Redesigning a minibinder against a Jannaschia PAS domain protein

The target is a PAS domain S-box-containing protein from Jannaschia, or possibly one domain of it. The site spans strands, helices and loops, mixing nonpolar side chains with several threonines.

Target sequence: MTHAQIGDGGSAGFTPRLPGTAIDAVARSTARIGLVDRDGLIATFSKRLSRDLGFDSPDDLRGLSFASLWHPADRAAVEHAFTKALRGCTQGADVDMSYVHGVERPAHVTFAPGTVGGAVLMTFDWTGPDAA

Starting binder, 72 residues: SSMSEEEVRELLQAIAAYFILYYVEMRERGKMSPEEAEEVYSNGLGTIQKYADKNGVDPEEFIEELEEHFLS

The binder meets the site with helices 1 and 2. Every structure and binding outcome here comes from computation, not experiment. Each round makes substitutions in the baseline, the best binder so far.

1. M26->Q with Y51->L is strongly disfavored by the calculation, and no reliable complex emerges. In the baseline, binder M26 rests on target P19, while binder Y51 touches target T110 and hydrogen-bonds to T123. Leucine cannot make that bond, but either substitution could be responsible.

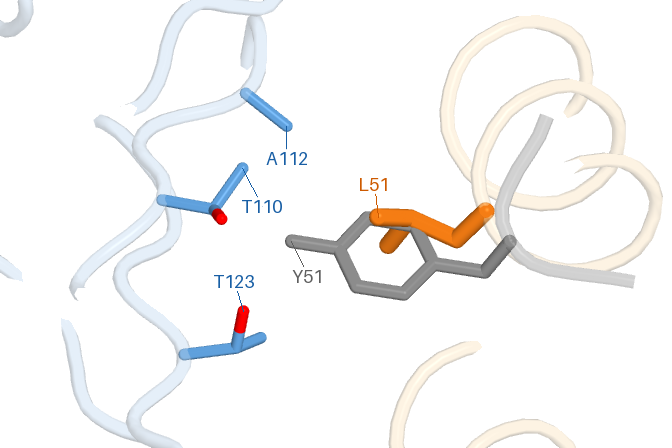
Y51->L is overlaid on the baseline pose near target T110 and T123, with the old side chain gray, the new orange and target residues blue. In every panel, a dashed line is a polar contact in that particular model; the discussion ignores those that don't recur across predictions.

2. Y18->F, L21->A and Y51->H improve predicted binding and form the new baseline. Binder F18 loses the hydrogen bond to target T115 but stays against A22, V26, L35 and L121, a nonpolar patch that plausibly suits phenylalanine. Binder A21 retains contact with target A22, and binder H51 with target T123. No single substitution can take the credit.

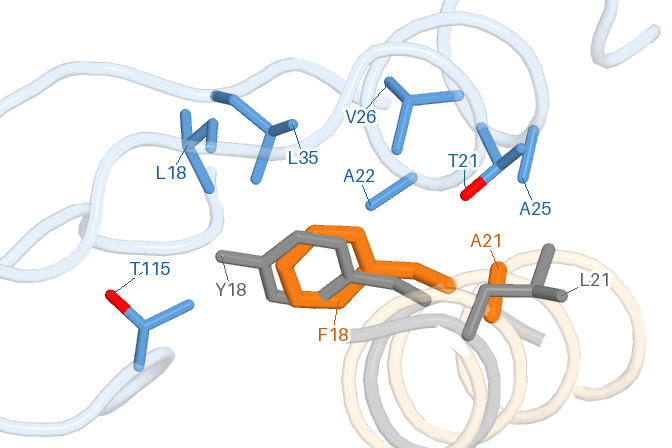
Y18->F and L21->A appear with target T21, A22, V26, L35 and T115.

3. E25->D, R29->A and H51->F leave predicted binding about unchanged. Binder D25 adds a hydrogen bond to target T21, binder F51 touches target T110 and T123, and position 29 has little contact to lose. The baseline stands.

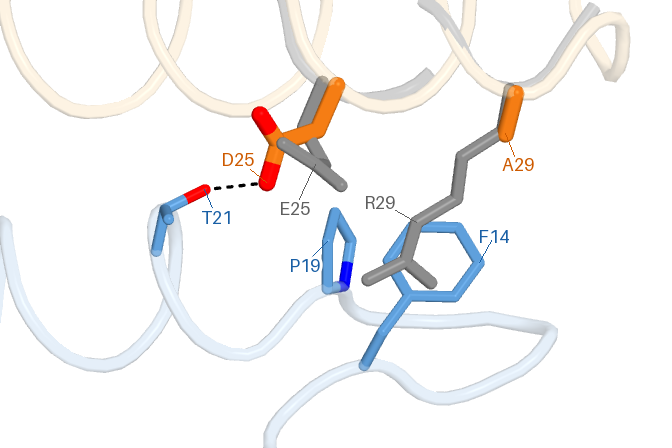
E25->D and R29->A appear with target F14, P19 and T21.

4. With E10->D, F19->K and E25->R, predicted binding is sharply reduced and the pose is uncertain. The original helix 1 residues meet target T30, G114 and P19, respectively. Putting a charge where a ring covers glycine may be costly, although this round does not isolate it.

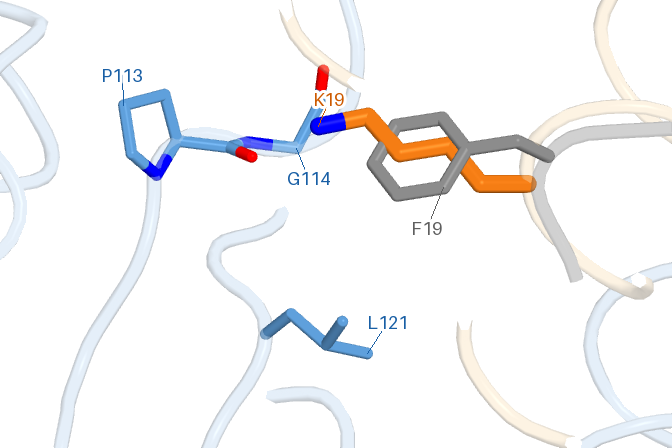
F19->K is overlaid on the baseline pose near target P113, G114 and L121.

5. The calculation disfavors S1->R, E7->D and F19->Y. Binder residue 1 loses its hydrogen bond to target D125. However, binder D7 keeps the salt bridge to target R48, and binder Y19 gains a bond to the target P113 backbone, so the contacts give no clear explanation.

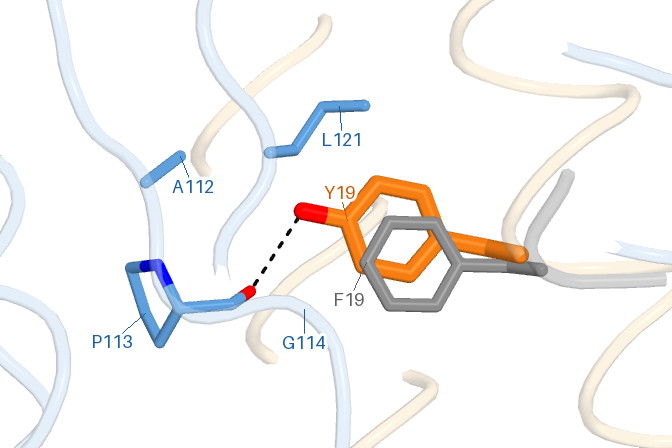
F19->Y appears with target P113, G114 and L121.

6. S1->K, E25->M and N43->K greatly reduce predicted binding, leaving no dependable pose. Binder E25 normally lies on target P19, while binder S1 and N43 hydrogen-bond to target D125 and the G114 backbone. Long lysines may be unable to reproduce those bonds.

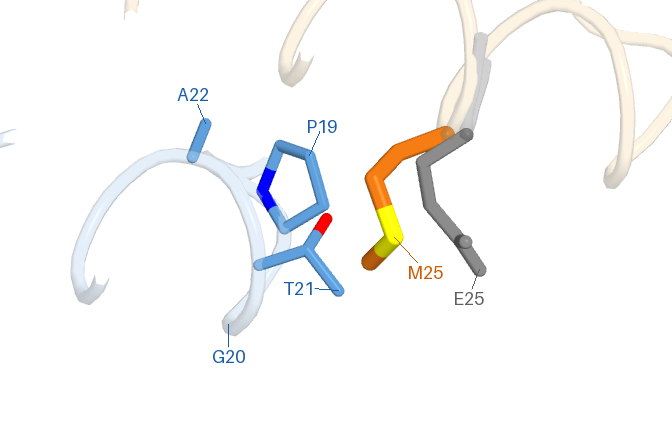
E25->M is overlaid on the baseline pose near target P19 and T21.

7. Y22->H with R29->Q is strongly disfavored. Binder H22 still touches target P19 and T115, but further along helix 1, L11 and A14 lose target I33. The smaller, more polar ring may seat the helix differently.

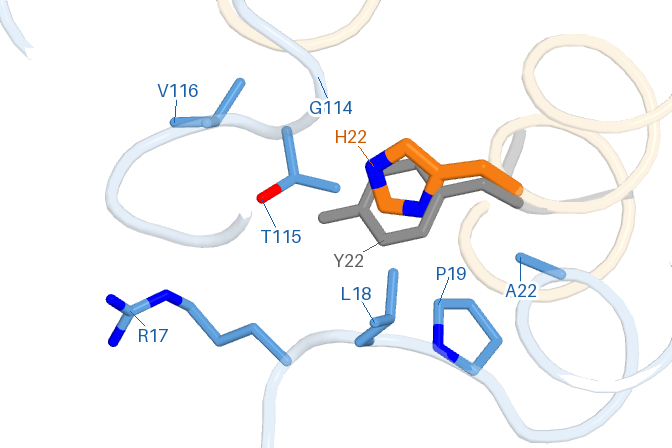
Y22->H appears with target P19, A22 and T115.

8. S2->N and E25->D make little difference to predicted binding and are not kept. Binder residue 2 trades a hydrogen bond to the target W126 backbone for one to G128, and binder D25 stays on target P19. Both positions seem to tolerate these conservative changes.

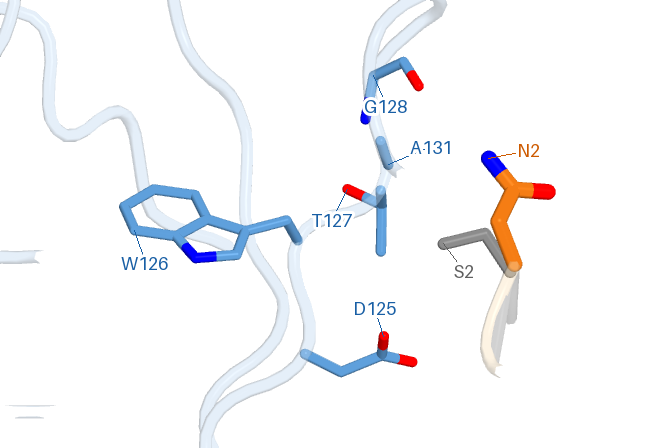
S2->N appears with target W126, G128 and A131.

9. After Y22->E and E39->Y, predicted binding is much reduced. Binder E22 gains a hydrogen bond to the target V116 backbone, but binder residue 39 leaves V116, and helix 1 again loses target I33. A carboxylate is probably a poor replacement for a ring against target P19.

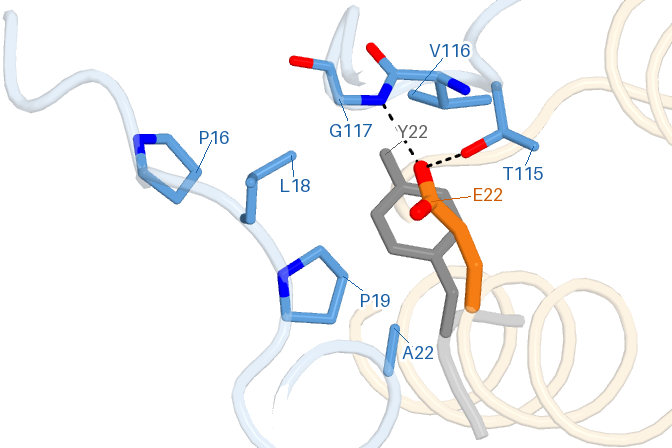
Y22->E appears with target P19, T115 and V116.

10. A14->G with K31->E is favored by the calculation and becomes the baseline. Binder loop residue 31, previously without a lasting contact, now hydrogen-bonds through its backbone to target R17; its negative charge may also suit that arginine. Binder G14 only grazes target I33, while binder Y22 gains target A22. Since I33 contact fades here too, its loss alone seems not to explain rounds 7 and 9.

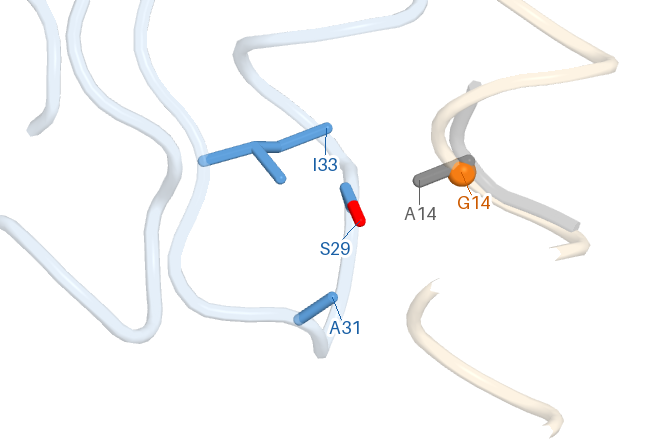
A14->G appears with target S29, A31 and I33.

11. M3->R and F19->R are heavily disfavored, and the binder cannot be placed reliably. Binder M3 only brushes target D125, whereas binder F19 covers target G114. As in round 4, suspicion falls on a charge at position 19.

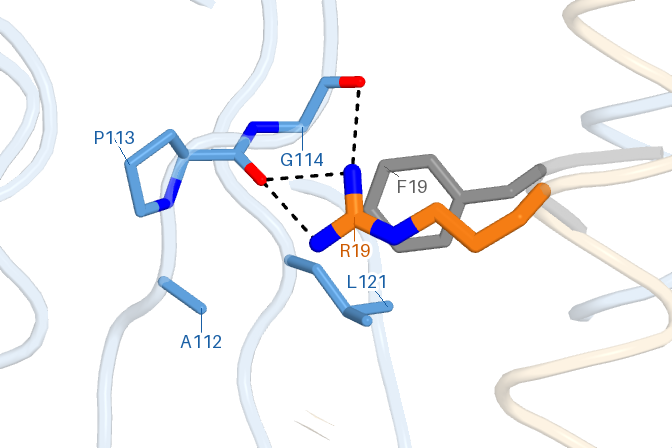
F19->R is overlaid on the baseline pose near target G114 and L121.

12. M3->Y, Y22->F and R29->Y sharply reduce predicted binding. Binder Y3 gains hydrogen bonds to target R32 and D125, binder F22 keeps target P19 and T115, and binder Y29 makes no lasting contact. The pose shifts, so the local gains may come at the expense of overall fit.

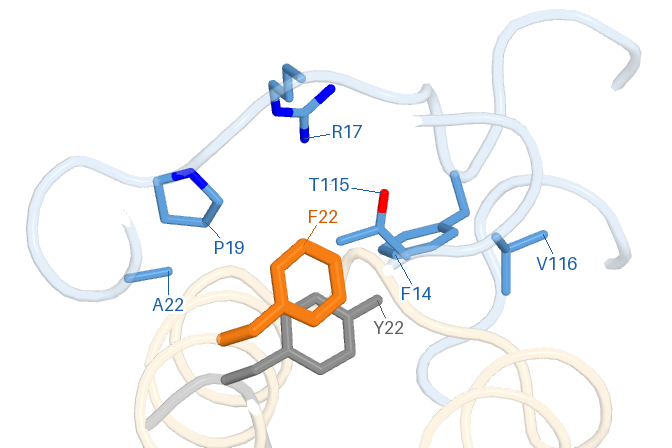
Y22->F appears with target F14, P19 and T115.

13. The calculation strongly disfavors G14->Y with Y22->S and finds no trustworthy pose. Serine is probably too short to span target P19, A22 and T115, and tyrosine at binder position 14 may crowd target S29 and I33.

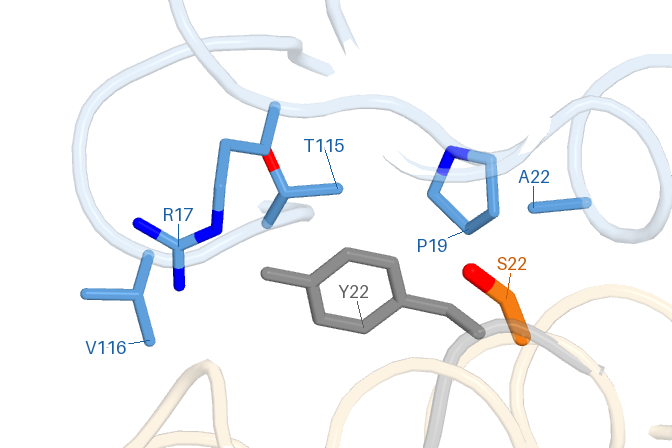
Y22->S is overlaid on the baseline pose near target P19, A22 and T115.

14. With F18->M, A21->R and E25->F, predicted binding is greatly reduced and placement is uncertain. Helix 1 loses its ring against target V26 and L35, and gains bulk near target P19, T21 and A22. Either could spoil the fit.

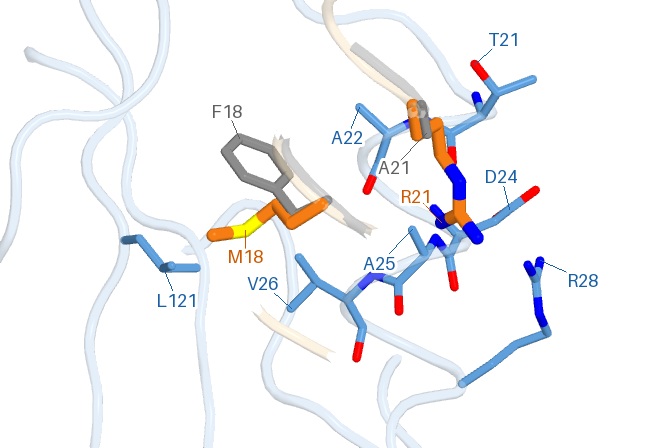
F18->M and A21->R are overlaid on the baseline pose near target T21, A22 and V26.

15. E10->V, E36->R and H51->Y are strongly disfavored, with no reliable complex. In the baseline, binder E10 scarcely reaches the target, binder E36 lies on target V116, and binder H51 hydrogen-bonds to target T123. Tyrosine makes that bond in the starting design, which hints that the other substitutions contribute.

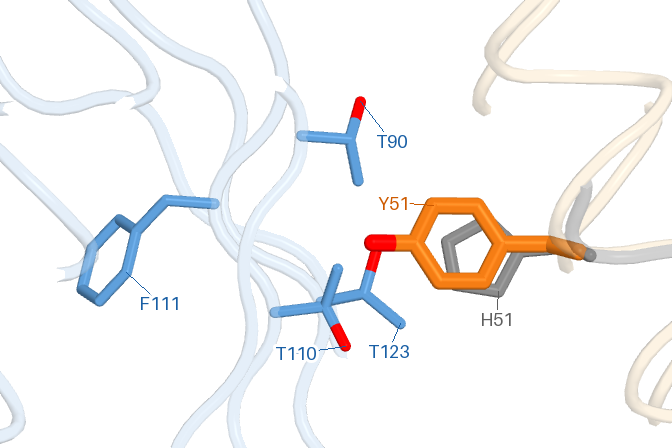
H51->Y is overlaid on the baseline pose near target T110 and T123.

16. Y22->Q and T47->A reduce predicted binding. Binder Q22 hydrogen-bonds to the target G114 backbone but loses target A22. On helix 2, N43 loses its own bond to target G114, and A47 hardly reaches target A112. The new bond apparently does not repay these losses.

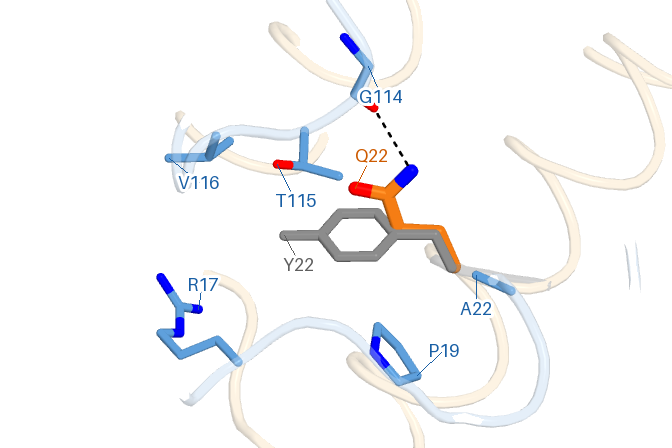
Y22->Q appears with target P19, A22, G114 and T115.

17. F18->V with E31->Y is heavily disfavored. Binder V18 keeps target V26 and L35 but loses A22 and T115, suggesting that valine is too small to span the patch. The binder loop also loses its bond to target R17.

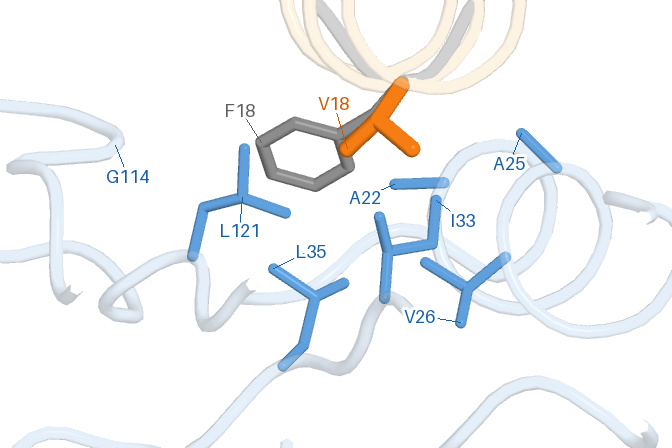
F18->V appears with target A22, A25, V26 and L35.

18. S2->N and E10->R leave predicted binding essentially level and are not kept. Binder residue 2 has no lasting contact either way. Binder R10 sits near the like charge of target R48 with no evident penalty, perhaps because position 10 is peripheral.

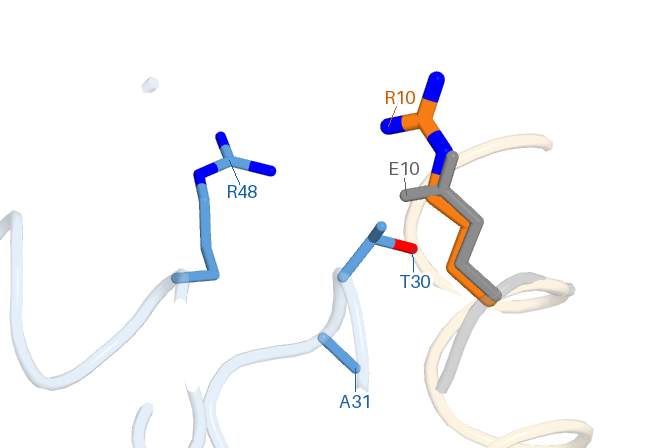
E10->R appears with target T30, A31 and R48.

The best design comes from round 10 and carries A14->G, Y18->F, L21->A, K31->E and Y51->H. Its predicted binding is improved over the start, and its interface is modelled with confidence.

Final sequence: SSMSEEEVRELLQGIAAFFIAYYVEMRERGEMSPEEAEEVYSNGLGTIQKHADKNGVDPEEFIEELEEHFLS

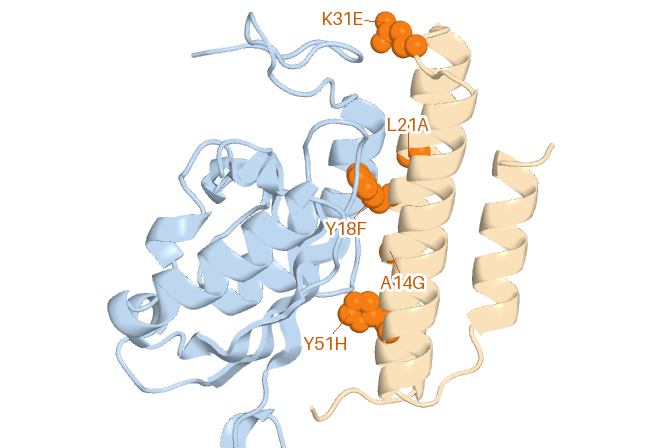
The final complex shows the target in pale blue, the binder in pale orange and side chains changed from the start as orange spheres.

What does this target want? The predictions favor three aromatic residues on binder helix 1: F18 against target A22, V26, L35 and T115; F19 over target G114; and Y22 across target P19, A22 and T115. They also favor designs with small residues at binder positions 14 and 21. Around this core, the preferred binder places polar side chains: E7 by target R48, E31 by target R17, N43 by the target G114 backbone, T47 by target A112 and H51 by target T123.

The predictions argue against nonaromatic residues at binder position 18, positive charge at 19 and replacing Y22, even when new hydrogen bonds appear. Because every round combines substitutions, each of these preferences remains an inference.